Client: What is the target, and where does the binder sit?

Consultant: It is a PIN domain-containing protein from Gammaproteobacteria. The binder, a nanobody, covers two helical stretches and their adjoining loops. All structures and binding effects here are computed, not measured, and may be mistaken.

Client: The target sequence is: MIHFDTNALIALPHWARAGHPLVKRVVQGEAAAVCAAVWYEYLLGPLADGESELAHAFLSGRVEPMLEEDAVLGAELFNAAGRRRTLRTDALIAAAAIRAGADFVTLNVTDFQPFVVHGLRLVPASLA

The starting nanobody, numbered sequentially rather than by an antibody scheme, is: EVQLVESGGGLVQAGGSLRLSCVASGITVRDYIMAWYRQPPGNERDWVATIIDDFTYYADSVKGRFTVSRDNAKNTLYLQMNSLEPEDTATYYCWDKRNNIWGQGTLVTVSS

The two are predicted to dock like this:
Amino acid sequence: MIHFDTNALIALPHWARAGHPLVKRVVQGEAAAVCAAVWYEYLLGPLADGESELAHAFLSGRVEPMLEEDAVLGAELFNAAGRRRTLRTDALIAAAAIRAGADFVTLNVTDFQPFVVHGLRLVPASLA
Amino acid sequence: EVQLVESGGGLVQAGGSLRLSCVASGITVRDYIMAWYRQPPGNERDWVATIIDDFTYYADSVKGRFTVSRDNAKNTLYLQMNSLEPEDTATYYCWDKRNNIWGQGTLVTVSS
């Protein structure tokens, strides 16, 4: 199972064209998903025609709901990381990825690094 | 109800060509990850090719010989197989990743 951050999902058309290792995992059958907070953020940006349809197809429609337990863990992650305002949403996204037991892909490794000690599995975008 | 129906398999001599078809109902092939797999006699299913949107991906063993494509108007997935070898002998299946639905398979036999 792979969970994508918003910026990784934006990079998807480039990764698909390049045959990126994470794309190869998904096209060979591995599940790909996002949490609803990521999907919301993705849809807010300007998107080219067909871009959101490609992303949705790539995910096989896996947009996971946010649950009460994500709020609980997300708050714990946020507080443990020093309550930095810029991590509020990232902590919720990380909590959802941890609950799914997923490999988490982001281009903003620095913001998610504090959550690794709490169970987040970061996969660098440059590696599978 | 999602259904996938493969056709176009048969007996062919080495070096020959075949085109397999997979007609879908209950889904739009354009909007889904669709793939071809094959199961050689007595072996596990092996990945052959995948199409998503306009992007195509191939197993190393078939690169340059096989081409996956689709016709959205006919809701049909194709596998063009050229330069066939005896090791390509298998039952070929199409797969809808989102619903985890397989077709019934079509047998390809490549004789030397």

For the first trial, is predicted binding tighter or looser after the binder mutations D31K/K97Q?

Consultant: Tighter, so this becomes the parent, the design to beat. In CDR3, K97 sits near the like charge of target R62. Neutral Q97 keeps the hydrogen bond to target E30's backbone and adds bonds to target S60 and R62. Position 31, in CDR1, only grazes the target either way. Relieving repulsion plausibly helps, though the mutations aren't separated.

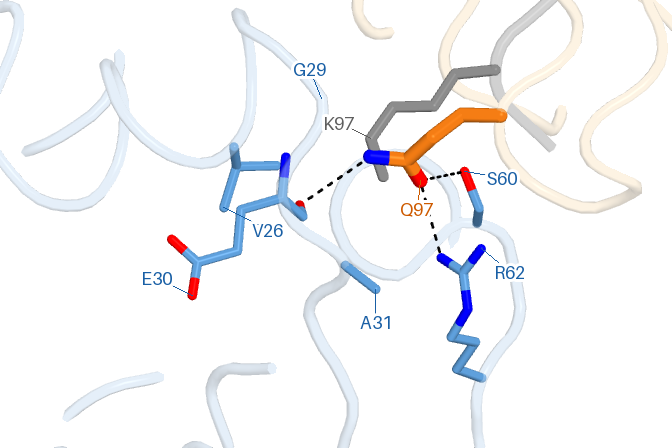
K97Q near target E30, S60 and R62, with the old side chain gray, the new one orange and target residues blue. Only one of the repeated predictions is pictured each time, with dashes for its possible hydrogen bonds; the description keeps to bonds found in a majority of the models.

Client: Would K31D/R98Y change predicted binding relative to the parent?

Consultant: Yes, it is far weaker, and the parent stays. R98 in CDR3 hydrogen-bonds to the backbone of target S60 and G61, which a rigid tyrosine may be unable to copy. The variant has no reliable modelled placement, though, and neither mutation can be singled out.

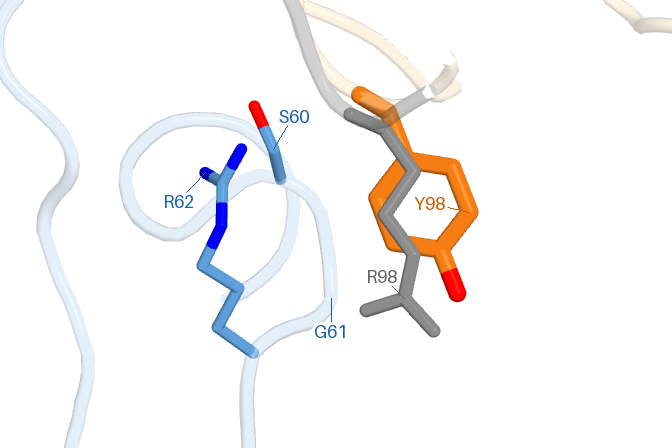
R98Y beside target S60, G61 and R62.

Client: How should V29I/K31Y rank against the parent in predicted binding?

Consultant: Above it, and both carry forward. Where K31 only brushes the target, Y31 forms a backbone hydrogen bond with target H56. Binder position 29, also in CDR1, makes no lasting contact before or after, so any contribution is probably indirect, perhaps through loop shape.

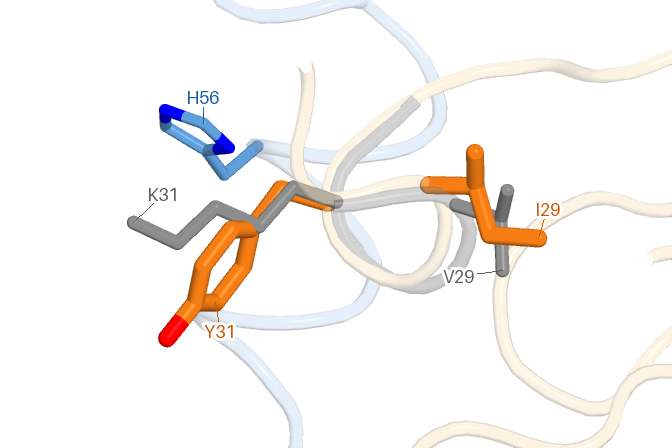
K31Y and V29I, with target H56.

Client: Is the predicted effect of I52L enhancing, neutral or detrimental?

Consultant: Enhancing, giving a new parent. In CDR2, I52 rests against target A57 and F58, while L52 also reaches target V27 and L54. Leucine branches farther from the backbone, which seems to suit this hydrophobic patch, even though binder I33 and W47 each give up a contact.

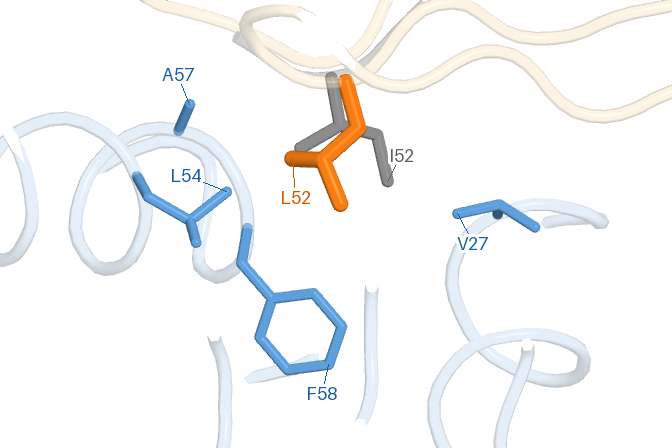
I52L among target V27, L54, A57 and F58.

Client: Does R98K show enhanced predicted affinity over the parent?

Consultant: No, it is comparable, so R98 stays. Lysine lies against target S60 but loses arginine's hydrogen bond to that residue's backbone. Another long, positive side chain apparently serves about as well.

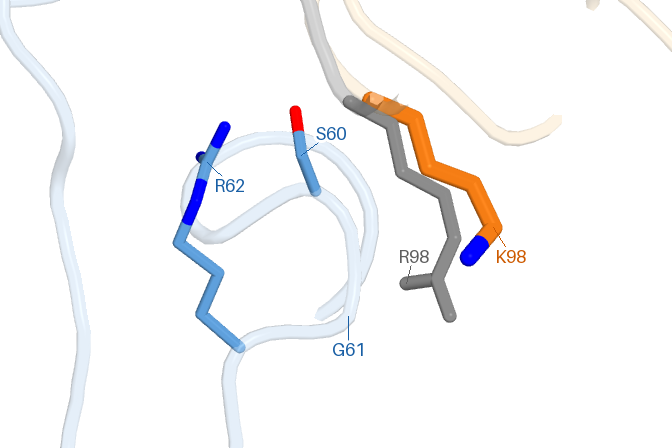
R98K near target S60, G61 and R62.

Client: Tighter or looser in the model after D53F/Q97K?

Consultant: Neither, really, and the parent is unchanged. In CDR2, F53 extends the contact from target L54 to target E53 and A57. K97 gives up glutamine's bonds to target S60 and R62 and restores a positive charge. A gain and a loss may be cancelling.

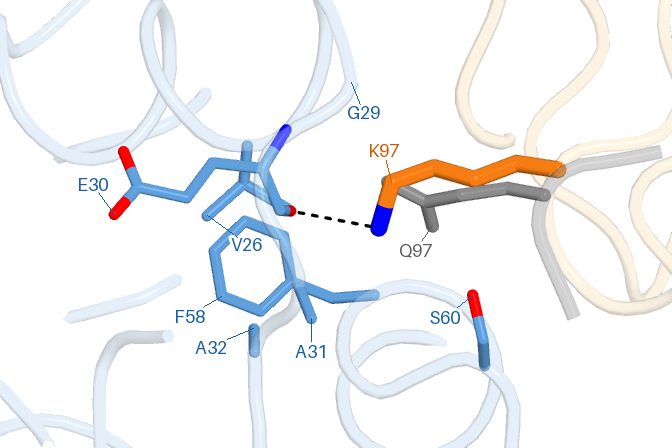
Q97K near target V26, G29, E30 and S60.

Client: Would Y57V/W95L alter predicted binding?

Consultant: Yes, it is much weaker, with no dependable binding arrangement, so both are dropped. Binder Y57 in CDR2 covers target V23 and V27 and hydrogen-bonds to target A16's backbone. W95 in CDR3 lies over target G29, whose lack of a side chain lets a flat ring approach. Shrinking both aromatics probably removes too much surface, though their shares are unknown.

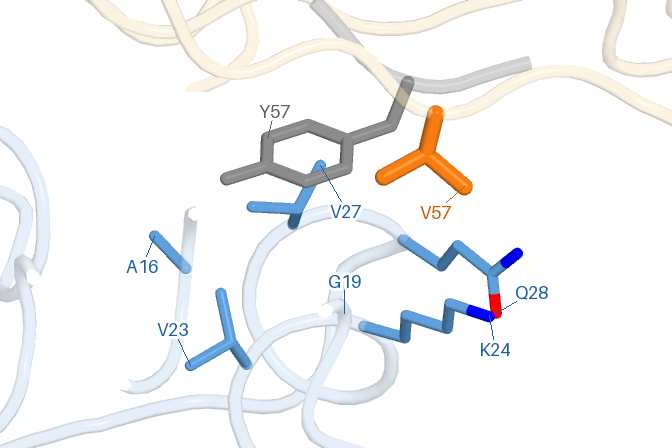
Y57V near target A16, V23 and V27.

Client: Where does D53V/Q97N rank in the predictions?

Consultant: Above the parent, which it replaces. V53 meets target L54 as aspartate did, but offers that leucine a nonpolar neighbor. The shorter N97 loses the bonds to the backbone of target V26 and E30, yet bonds to target S60 and R62, and binder R98 gains a backbone bond to target R62. Either mutation could be responsible.

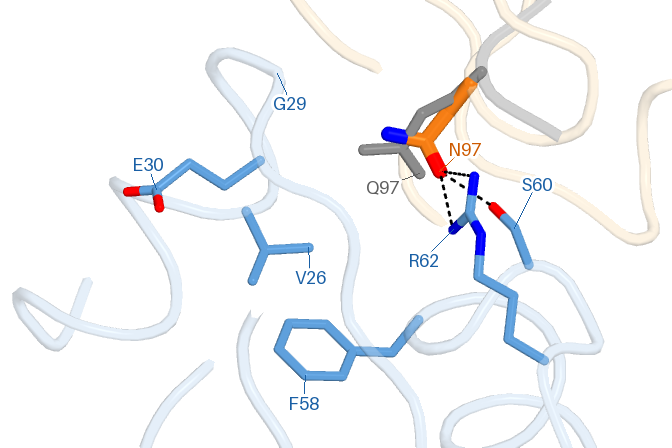
Q97N near target V26, E30, S60 and R62.

Client: How would you classify the predicted effect of I33V?

Consultant: Neutral, so I33 remains. Both side chains at this CDR1 position touch target F58, suggesting that the extra carbon matters little. The variant adds hydrogen bonds from V33's backbone to target S60 and from binder N97 to target E30's backbone, without an evident benefit.

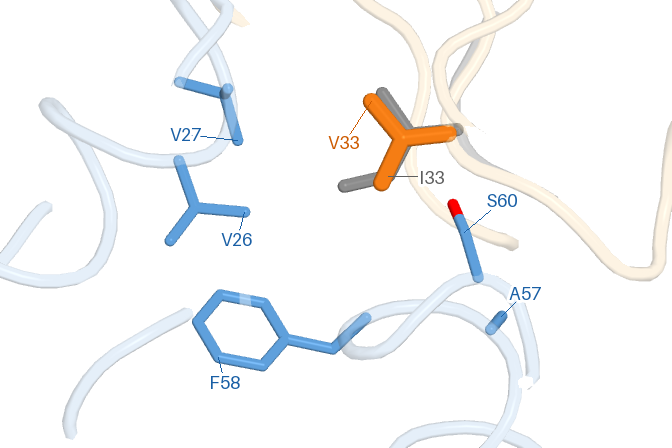
I33V beside target F58 and S60.

Client: Is affinity expected to be enhanced by Y31L/Y57F?

Consultant: No, it is comparable, and neither is kept. In this parent Y31 only skims target H56 and A57, as does leucine. F57 loses the bond to target A16's backbone but still covers target V23 and V27, so the ring seems to matter more than the hydroxyl.

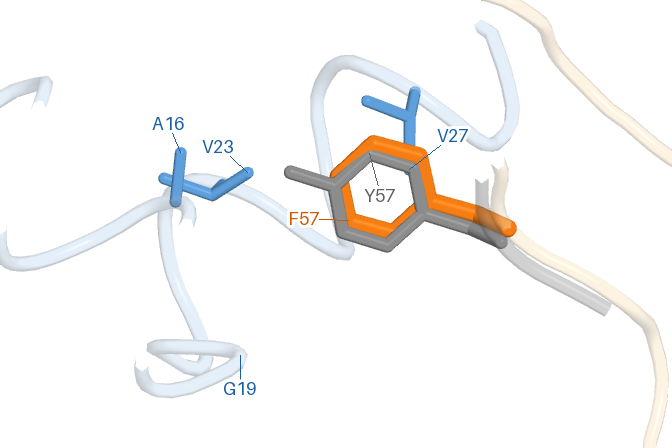
Y57F near target A16, V23 and V27.

Client: Is modelled binding tighter or looser after Y31K/V53G?

Consultant: Neither, so the parent holds. K31 stays at the fringe, G53 loses contact with target L54, and binder R98 loses its backbone bond to target R62. The contacts don't explain why this costs so little, but valine at 53 appears dispensable.

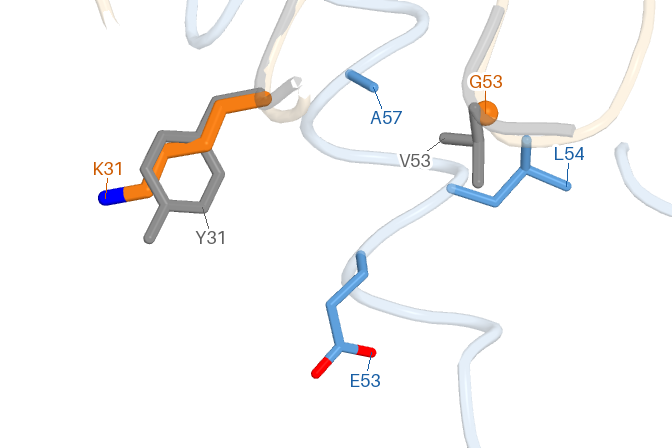
Y31K and V53G, with target E53, L54 and A57.

Client: Would Y31R/L52K be expected to bind any differently?

Consultant: Yes, far more weakly, and it is set aside. The model cannot place this variant with confidence. Binder position 31 has tolerated lysine, whereas L52 nestles against target L54, A57 and F58. Burying a charge there is a plausible cause, though it isn't tested alone.

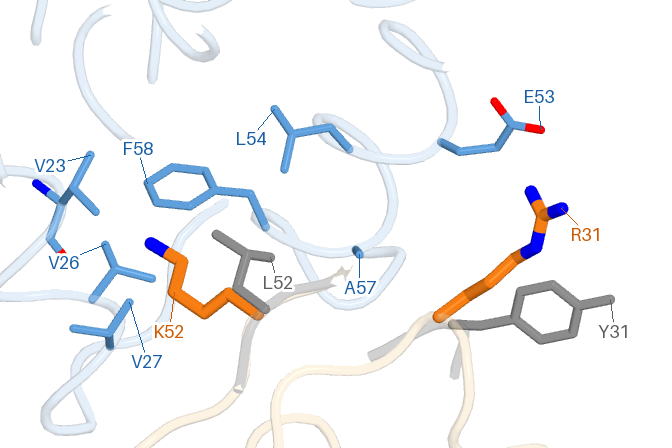
L52K and Y31R, laid onto the parent's pose, with target V27, L54, A57 and F58.

Client: How does Y32R/N97L rank in computed binding?

Consultant: Below the parent, which stays. In CDR1, Y32 leans on target S60, while R32 merely grazes target A57. L97 touches target G29, but its side chain cannot hydrogen-bond, and the bonds to target S60 and R62 disappear. Both mutations loosen the hold on that loop, which new contacts from binder Y31 and L52 apparently cannot offset.

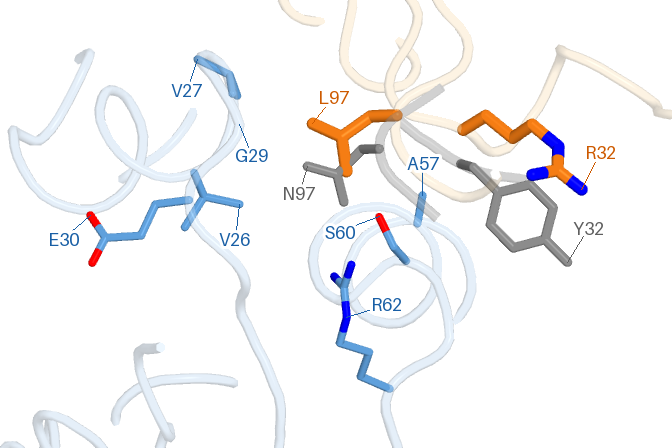
N97L and Y32R, with target G29, A57, S60 and R62.

Client: Enhancing, neutral or detrimental: what is predicted for T50I/L52V?

Consultant: Strongly detrimental, with no trustworthy docked structure, so neither carries forward. T50 in CDR2 touches target V27 and hydrogen-bonds to its backbone, using a hydroxyl that isoleucine lacks. Valine at 52 may be too short to fill the patch around target L54, A57 and F58. Either loss, or both, could explain it.

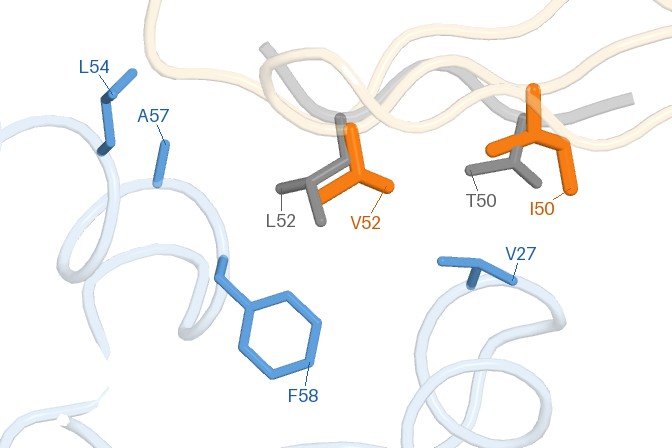
L52V and T50I, with target V27, L54, A57 and F58.

Client: Does Y31K/N97Q enhance predicted affinity?

Consultant: No, it is comparable, and the parent is retained. Q97 keeps bonds to target S60 and R62 and regains the backbone of target V26 and E30, so either amide seems to suit this spot. K31 remains peripheral, and a new salt bridge from binder R30 to target E53 brings no net gain.

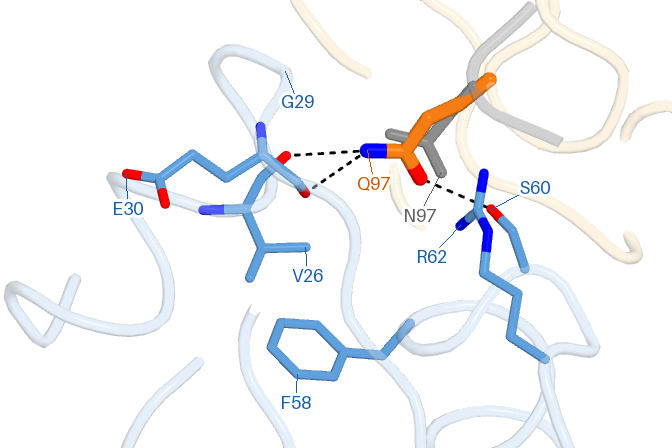
N97Q near target V26, E30, S60 and R62.

Client: Tighter or looser predicted binding after Y31K/Y57F?

Consultant: Neither, really, so the parent stands. K31 hardly reaches the target, and F57 again keeps target V23 and V27 while losing the bond to target A16. The salt bridge from binder R30 to target E53 reappears, again without an overall advantage.

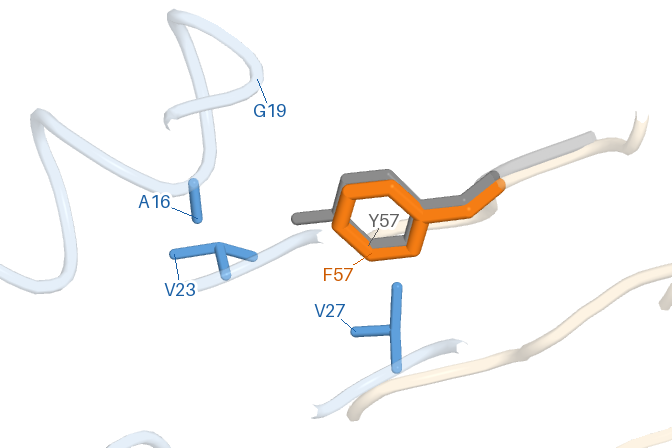
Y57F beside target A16, G19, V23 and V27.

Client: Which design is best overall?

Consultant: The one from trial 8, carrying V29I/D31Y/I52L/D53V/K97N relative to the start. It is predicted to bind far better, with a confidently modelled interface.

Its sequence is: EVQLVESGGGLVQAGGSLRLSCVASGITIRYYIMAWYRQPPGNERDWVATILVDFTYYADSVKGRFTVSRDNAKNTLYLQMNSLEPEDTATYYCWDNRNNIWGQGTLVTVSS

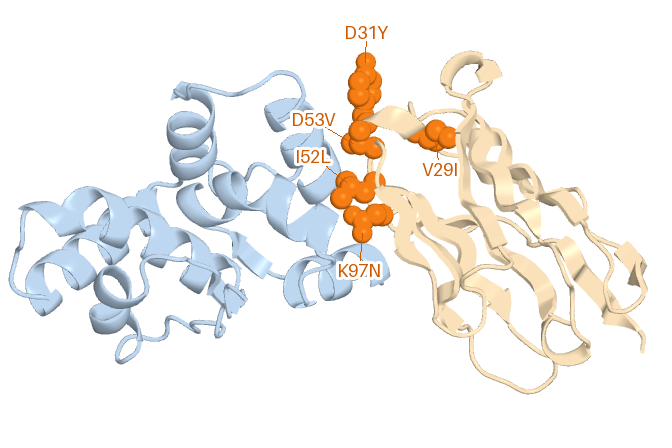
The final complex, with the target pale blue, the binder pale orange and side chains that differ from the start as orange spheres.

Client: What does this target want from a binder?

Consultant: The predictions favor nonpolar side chains against its helices and hydrogen bonds to its loops. Leucine at binder 52 suits target L54, A57 and F58, the clearest single gain. An aromatic ring at binder 57 covers target V23 and V27, and isoleucine or valine at binder 33 meets target F58. For the target's S60 to R62 loop, they favor a neutral amide at binder 97, arginine or lysine at 98, and retaining Y32.

Binder T50 on target V27 and W95 on target G29 look worth preserving. So do binder F55, against target A16, R17 and L54, and framework Y37 and W47, against target Q28, though these three are never varied. Binder positions 31 and 53 are more forgiving.

The predictions caution against a charged or smaller residue at binder 52, losing the hydroxyl at 50, shrinking the aromatics at 57 and 95, and placing arginine at 32, leucine at 97 or tyrosine at 98. Each warning comes from paired mutations, so the individual blame remains an inference.